Mutations in a minibinder against Coemansia profilin

The target was profilin from Coemansia: MSEDKSWQTYVDNNLVGSTYISEAAIYGIKGGLWAKSEHYDHEDDLFEAIKKGFSDSEFILATGLRVRGEKYMTLNADDQEMKFKCGGKGIICAKTVQAIIITFHTDEVQPGNANNALGVIADYLRSVGF

The starting design was an 84-residue minibinder: SDEAMRRFLEAERRMVIKMVKYFTSKLESMSKEEKRLAAMIVQGFLKLMEEMRREARRNPELQRLIDDIKERLRKLLEKIEASQ

Predicted complex (target, then binder):
Amino acid sequence: MSEDKSWQTYVDNNLVGSTYISEAAIYGIKGGLWAKSEHYDHEDDLFEAIKKGFSDSEFILATGLRVRGEKYMTLNADDQEMKFKCGGKGIICAKTVQAIIITFHTDEVQPGNANNALGVIADYLRSVGF
Amino acid sequence: SDEAMRRFLEAERRMVIKMVKYFTSKLESMSKEEKRLAAMIVQGFLKLMEEMRREARRNPELQRLIDDIKERLRKLLEKIEASQ
Repeated sequence: MSEDKSWQTYVDNNLVGSTYISEAAIYGIKGGLWAKSEHYDHEDDLFEAIKKGFSDSEFILATGLRVRGEKYMTLNADDQEMKFKCGGKGIICAKTVQAIIITFHTDEVQPGNANNALGVIADYLRSVGF
Repeated sequence: SDEAMRRFLEAERRMVIKMVKYFTSKLESMSKEEKRLAAMIVQGFLKLMEEMRREARRNPELQRLIDDIKERLRKLLEKIEASQ
């Protein structure tokens, strides 16, 4: 009966379960993993780079991300949302009041659909103070 | 423990009230796909509430709290589906 069950439900049912998102994780904004999809196994340095990007968009726009040995280019970044691309696949991140959500999508989906799936959840969470 | 579950459910009830208000206010402006995604959020919480109801099978007070949450979620789901 922990908040982890609620966060895991968002990941499994609403992010990955949307079919537009291949991997996802929800972190507390100050750090700490709240939930992740089964095969999400990225190091803390991914979260730290994304957290820094939300507070310093110039940095993340200039540097992008390196994930599993691949370079992702930053498409856009502001204090609430960041998008990255590596060929046809990508990463979309959202910052809410209390959380940072990191999602991956494959080249088999339109990036806009992955963005919508994350966006509906992120907007809802912001509206209720999470 | 039952106390921990009660605290979680009371917080969940407060969140669900806000969720219902939020999605109800947004239905007119949401696309068909956004409505489908919102319905999936509601369905996920209904599934979680069913799991917790089984865990609370010996506690009628917790069952009533869960049933209240489920009814609010079910009514929201009906609104979303009716708006399609």

All structures and outcomes here were computed, and none was tested by experiment.

1. E34R ranked better than the starting design and became the baseline. Glu34, in the binder's second helix, had only rested against target Val120. Arginine kept that contact, reached target Gly119, hydrogen-bonded to Asn116 and formed a salt bridge with Asp123. Replacing a negative charge with a positive one near that aspartate probably explained the gain, which came despite the loss of a hydrogen bond from binder Glu33 to target Tyr20.

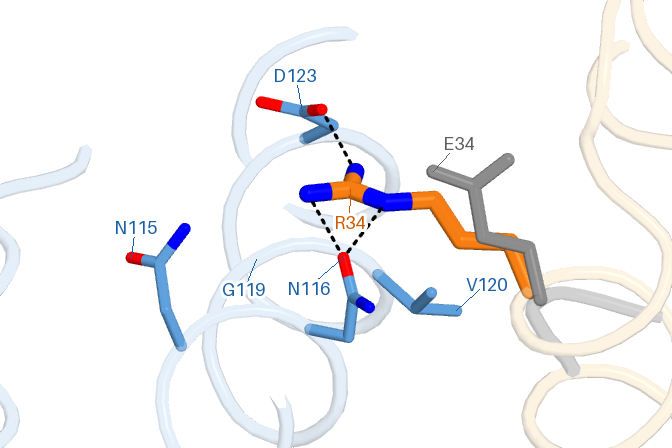
E34R, with the old side chain in gray, the new one in orange, and target Asn116, Gly119, Val120 and Asp123 in blue. Here and below, any dashes link polar atoms that lie close in one sampled model; a bond that most other predictions lack is treated as absent in the text.

2. R58D ranked about level with the baseline and was not kept. This binder loop position made no lasting contact with the target as either arginine or aspartate, so the charge reversal apparently had nothing to act on.

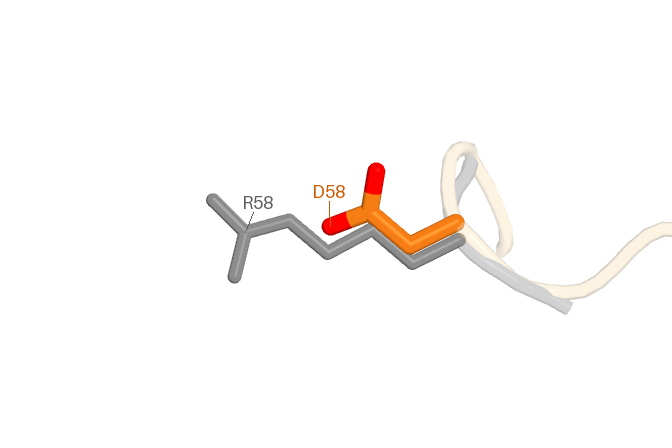
R58D, with no target residue near enough to draw.

3. K18R/R34K was far less likely to bind, by the model. In the first helix, Arg18 stayed against target Val128 and added a hydrogen bond to its backbone. Lys34 retained only target Val120, giving up Asn116, Gly119 and the Asp123 salt bridge. That loss seemed the likelier cause, since lysine has arginine's charge without its reach or broad hydrogen-bonding group, but neither mutation was tested alone.

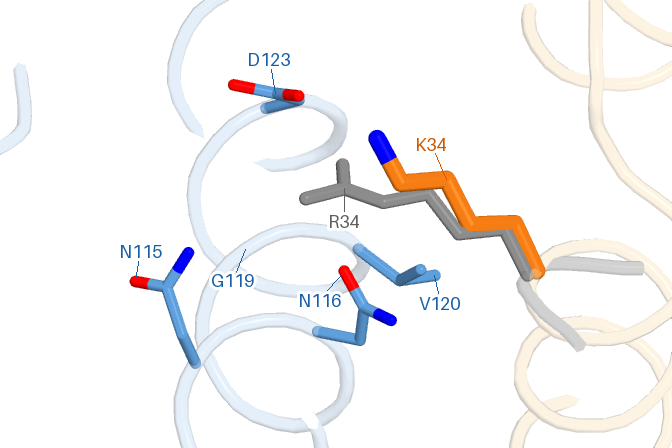
R34K beside target Asn116, Gly119, Val120 and Asp123.

4. A38K underperformed badly in silico. Ala38, in the second helix, had just grazed target Val120. The lysine found no stable partner, and the binder adopted a different pose. A long, charged side chain may have been hard to accommodate beside that hydrophobic valine.

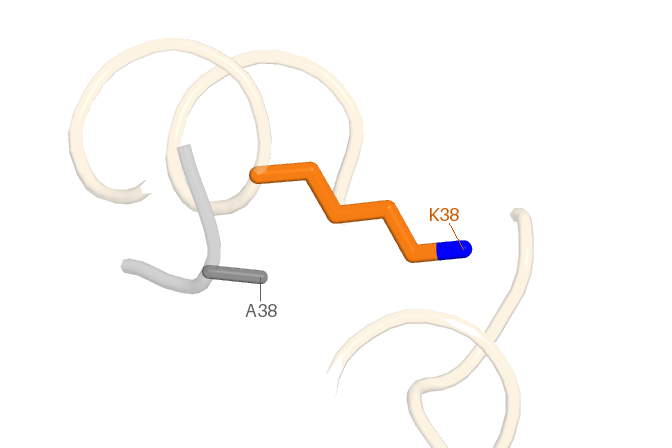
A38K, with the old binder laid onto the new pose and no target residue close enough to draw.

5. Y22E/R34L ranked far worse than the baseline. Binder Tyr22, in the first helix, had lain against target Tyr124 and Ser127, while Arg34 had held target Asn116 and Asp123. The mutant could not be placed reliably, leaving no new contacts to interpret. Losing the aromatic ring, the salt bridge or both could have been responsible.

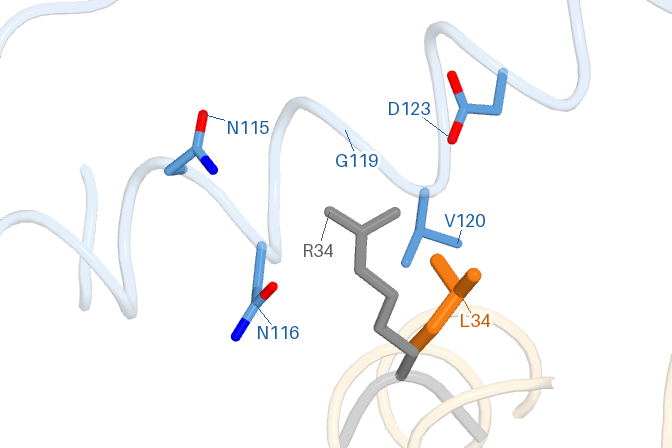
R34L, with the mutant laid onto the earlier design's pose, near target Asn116, Val120 and Asp123.

6. Y22S/G44S was far inferior by the score, and its position on the target was uncertain. Serine at 22 was probably too small to replace the ring against target Tyr124. Gly44, in the second helix, had lightly touched target Thr9 and Asn13, where an added side chain might have been crowded. The two effects could not be separated.

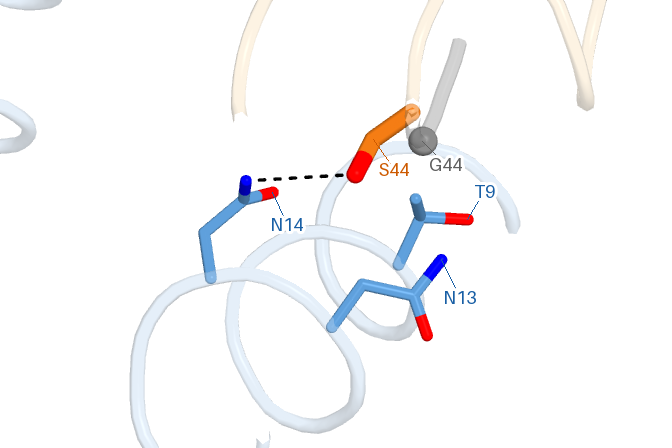
G44S near target Thr9, Asn13 and Asn14.

7. F8Q/E12Q performed much like the baseline in silico and was not carried forward. In the first helix, Phe8 had packed against target Ser2 and Glu3, and Glu12 had hydrogen-bonded to target Ser6. The glutamines only brushed that segment. Binder Arg34 also lost target Gly119, while binder Glu33 regained target Tyr20 and binder Leu48 picked up target Ser6. The original contacts with the target's N-terminus therefore looked replaceable.

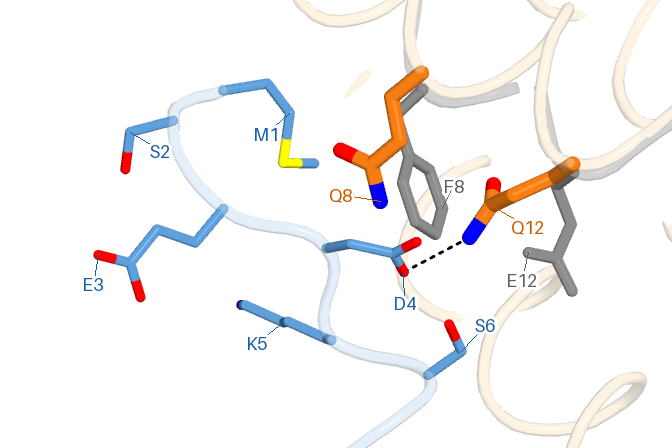
F8Q/E12Q beside the target segment from Met1 to Ser6.

8. M19I/R34I was predicted to bind far more weakly. Binder Met19, in the first helix, had packed against target Tyr124, but the mutant gave no trustworthy arrangement for comparison. Isoleucine is branched close to the backbone, suits helices less well than methionine, and cannot reproduce the polar bonds of binder Arg34. Either mutation may have contributed.

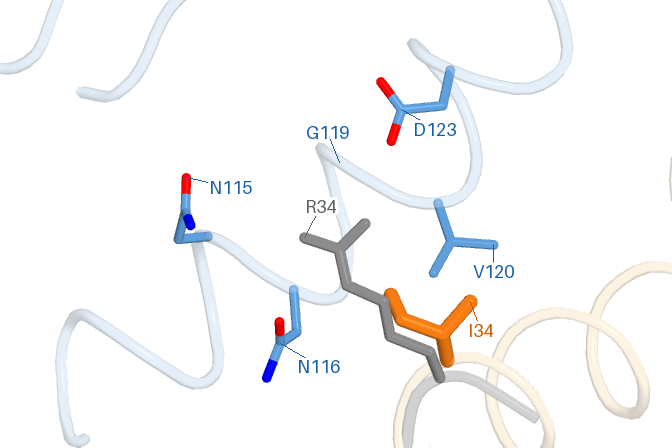
R34I, with the mutant laid onto the earlier design's pose, near target Asn116, Val120 and Asp123.

9. L48H ranked far below the baseline. Leu48, in the second helix, had leaned on target Lys5, whereas histidine hydrogen-bonded to target Ser6. That serine lost its contacts with binder Glu12 and Phe45, and the backbone hydrogen bond from binder Met40 to target Asn13 disappeared. New contacts elsewhere, with target Tyr20, Asp123 and Tyr124, did not compensate. The polar ring seemed to have unsettled the fit along the target's N-terminal helix.

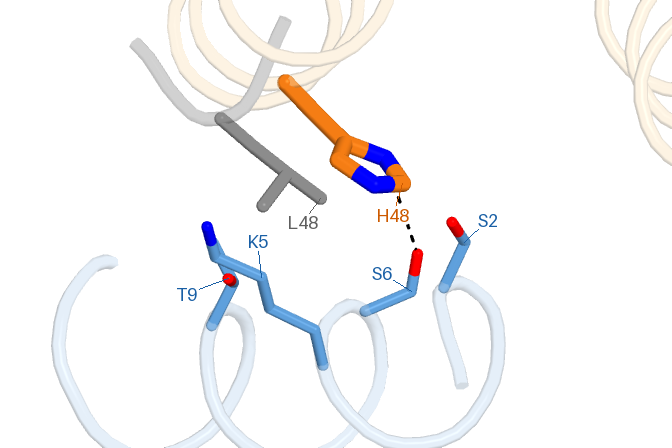
L48H with target Ser2, Lys5, Ser6 and Thr9.

10. R36A/I41L, both in the second helix, was less likely to bind, by the model. Alanine removed the hydrogen bond from Arg36 to target Tyr20. At 41, leucine kept target Ile121 but exchanged Asn14 for Tyr10 and Tyr124. Binder Phe8 and Glu12 let go of the target's N-terminus, while binder Tyr22 and Phe45 gained contacts with target Asp123 and Tyr124, respectively. The cost could have come from the missing hydrogen bond or from the repacking.

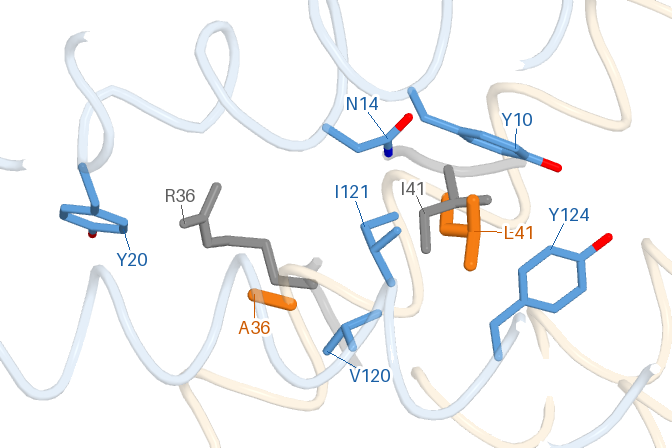
R36A/I41L with target Tyr10, Asn14, Tyr20, Ile121 and Tyr124.

11. A38L was inferior by the score. Leucine packed against target Val120, which alanine had hardly reached, and binder Phe23 and Glu33 gained contacts with target Asp123 and Tyr20, respectively. Binder Phe8 and Glu12, however, lost the target's N-terminus. Since those contacts had looked replaceable, their loss was perhaps a symptom of extra bulk shifting the binder. As with A38K, the smaller residue was preferred.

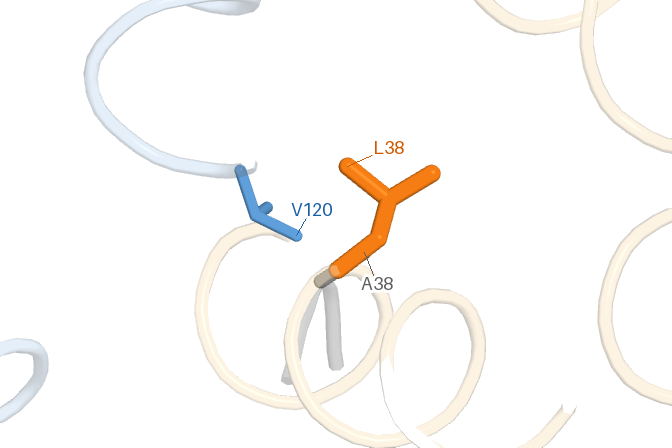
A38L beside target Val120.

12. With R34M/L37P, predicted binding was far weaker. Met34 still touched target Asn116 and Val120 but made neither the hydrogen bond nor the salt bridge. Pro37 kept leucine's contacts with target Ala117 and Val120 and lost Asn116. Contacts gained elsewhere, with target Ser18, Val120 and Tyr124, did not rescue the mutant. Proline may also have strained the second helix, although its share of the loss was unknown.

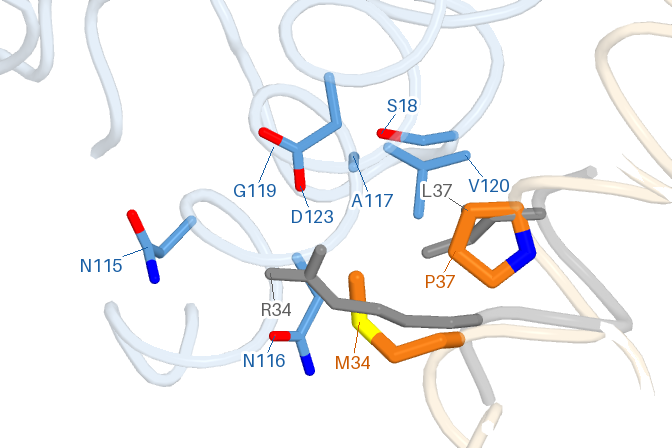
R34M/L37P with target Asn116, Ala117, Val120 and Asp123.

13. R34A underperformed the baseline by a wide margin in silico. Alanine only skimmed target Val120, and the contacts with Asn116, Gly119 and Asp123 were gone. This mutant isolated the arginine and showed that removing its side chain was enough for a large drop, making it a plausible contributor in every double mutant that had replaced it.

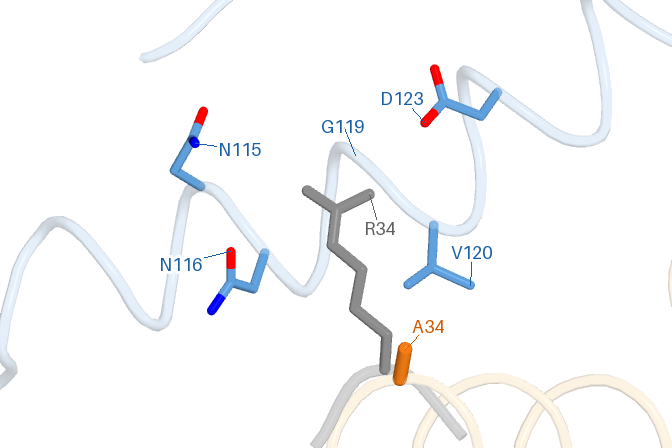
R34A near target Asn116, Gly119, Val120 and Asp123.

14. A4G left the ranking essentially unchanged and was not adopted. Ala4, near the start of the first helix, had no persistent target contact, and glycine came only marginally within reach of target Ser2. The position appeared peripheral.

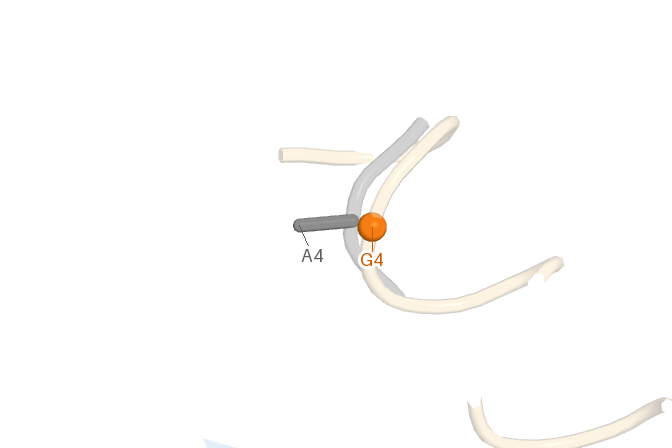
A4G, with no target residue close enough to show.

15. I41L/F45Y ranked worse than the baseline. Leu41 kept target Asn14 and traded Ile121 for Tyr10 and Tyr124. One turn along the second helix, Tyr45 stayed against target Tyr10 and hydrogen-bonded to it, but lost phenylalanine's contact with target Ser6. Binder Met40 lost its backbone bond to target Asn13, while binder Glu33 regained target Tyr20. Both mutants containing Leu41 had fared worse, but each had a second mutation that could have been responsible.

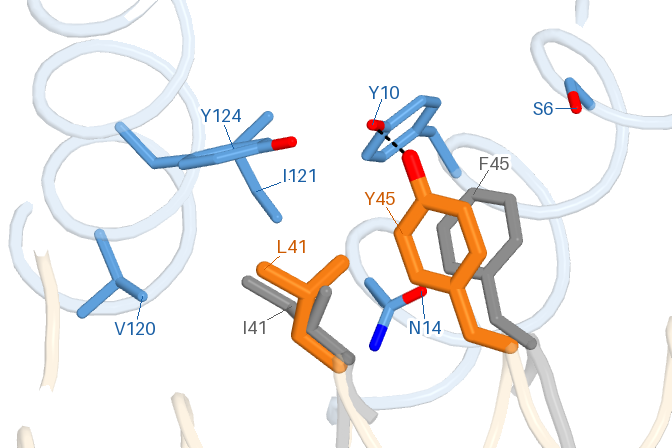
I41L/F45Y with target Ser6, Tyr10, Asn14, Ile121 and Tyr124.

16. E78A was about as likely to bind as the baseline, by the model, and was not retained. Neither residue engaged the target from this position in the third helix, consistent with that helix serving mainly as scaffold.

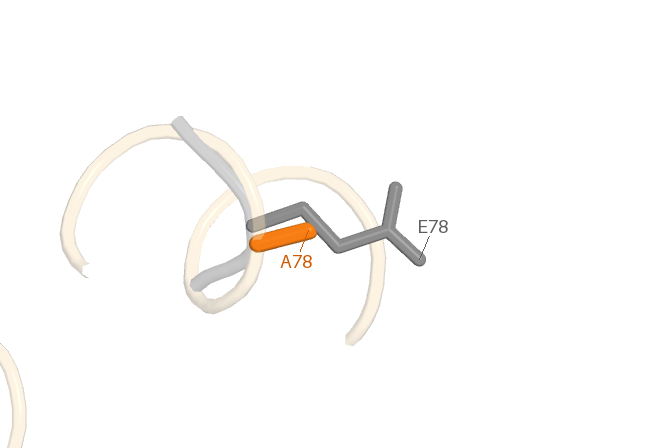
E78A, with no target residue within drawing range.

17. Y22W was far inferior to the baseline by the score. Tyrosine had fitted against target Tyr124 and Ser127, whereas the tryptophan mutant had no dependable placement. An aromatic ring alone was evidently insufficient, and the larger indole may not have fitted, though there were no new contacts to confirm this.

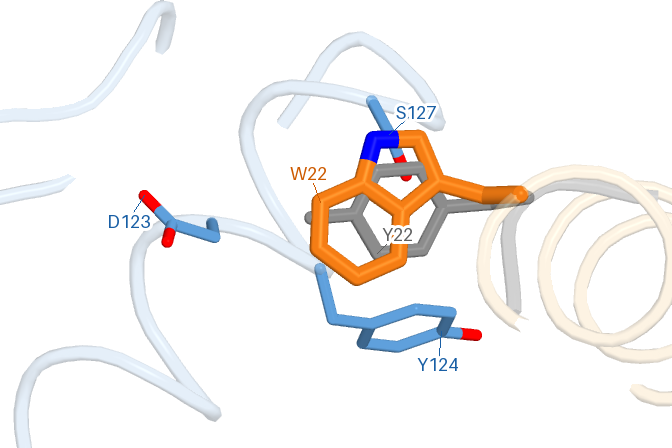
Y22W near target Asp123, Tyr124 and Ser127.

18. F45W was predicted to bind more weakly. Tryptophan preserved phenylalanine's packing against target Ser6 and Tyr10 and added a hydrogen bond to Tyr10, so the contacts did not explain the decline. Together with the Tyr45 mutant, it suggested that a larger, hydrogen-bonding ring offered no advantage here.

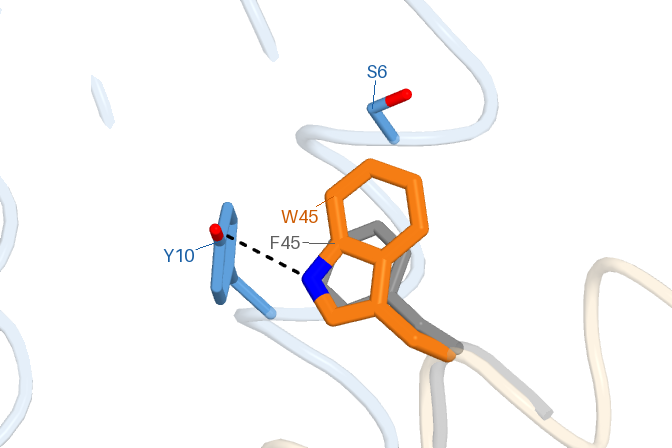
F45W with target Ser6 and Tyr10.

19. M15Q/I41M outperformed the baseline in silico and replaced it. In the first helix, Met15 had packed against target Tyr124, Val128 and Phe130. Glutamine gave up Val128, kept Phe130 and hydrogen-bonded to Tyr124 through both backbone and side chain. Met41 kept target Asn14 and exchanged Ile121 for Tyr10 and Tyr124. Binder Phe8 gained target Lys5 and binder Phe45 gained target Thr9, while binder Met40 lost its backbone bond to target Asn14. The new polar bonds or methionine's flexible fit between the tyrosines could have helped, but neither mutation was isolated. Leu41 had reached the same target residues in a mutant that ranked worse, so reaching them was no guarantee.

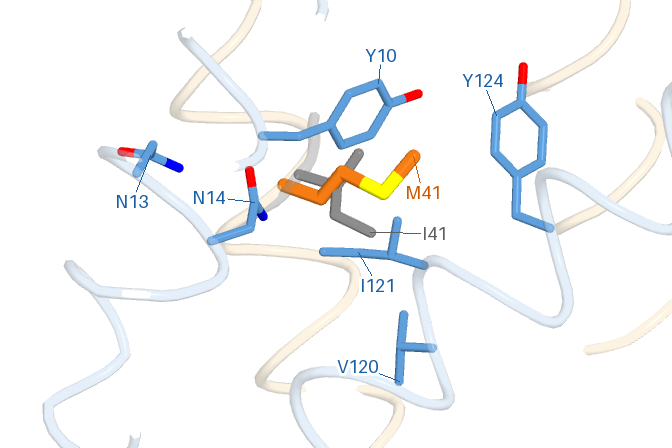
I41M with target Tyr10, Asn14, Ile121 and Tyr124.

The best design carried M15Q/E34R/I41M and ranked far better than the start: SDEAMRRFLEAERRQVIKMVKYFTSKLESMSKERKRLAAMMVQGFLKLMEEMRREARRNPELQRLIDDIKERLRKLLEKIEASQ

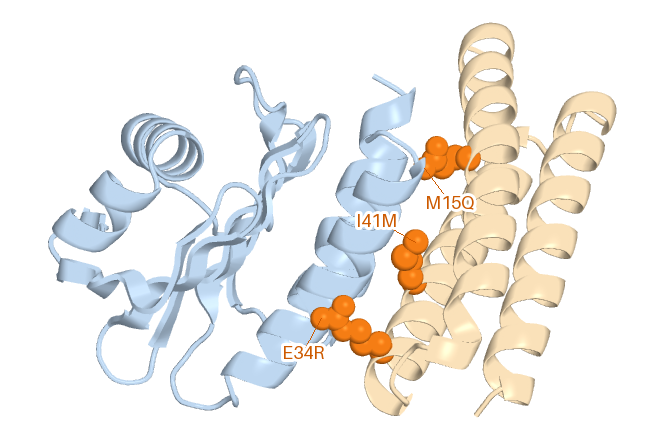
The final complex, with the target in pale blue, the binder in pale orange and the side chains that differ from the start as orange spheres.

The predictions favored a binder that laid two helices across the target's N-terminal and C-terminal helices. The clearest preference was for arginine at binder position 34, lying over target Val120 and bonding to Asn116 and Asp123. Around target Tyr124, the favored binder residues were Tyr22, Met19 and Phe23, along with Gln15 and Met41, which were supported only as a pair. Binder Leu37 covered target Ala117 and Val120, and binder Arg36 bonded to target Tyr20, though neither was tested alone. Against the target's N-terminal helix, the predictions preferred nonpolar side chains, with binder Phe45 on target Tyr10 and binder Leu48 on target Lys5.

On the binder, the predictions disfavored replacing Arg34, adding bulk or charge at Ala38, putting tryptophan at 22 or 45, and putting histidine at 48, even where a new hydrogen bond appeared. Serine at 44 and proline at 37 were suspect, but only on the evidence of double mutants. Binder positions 4, 8, 12, 58 and 78 tolerated the mutations tried, with no predicted gain in binding.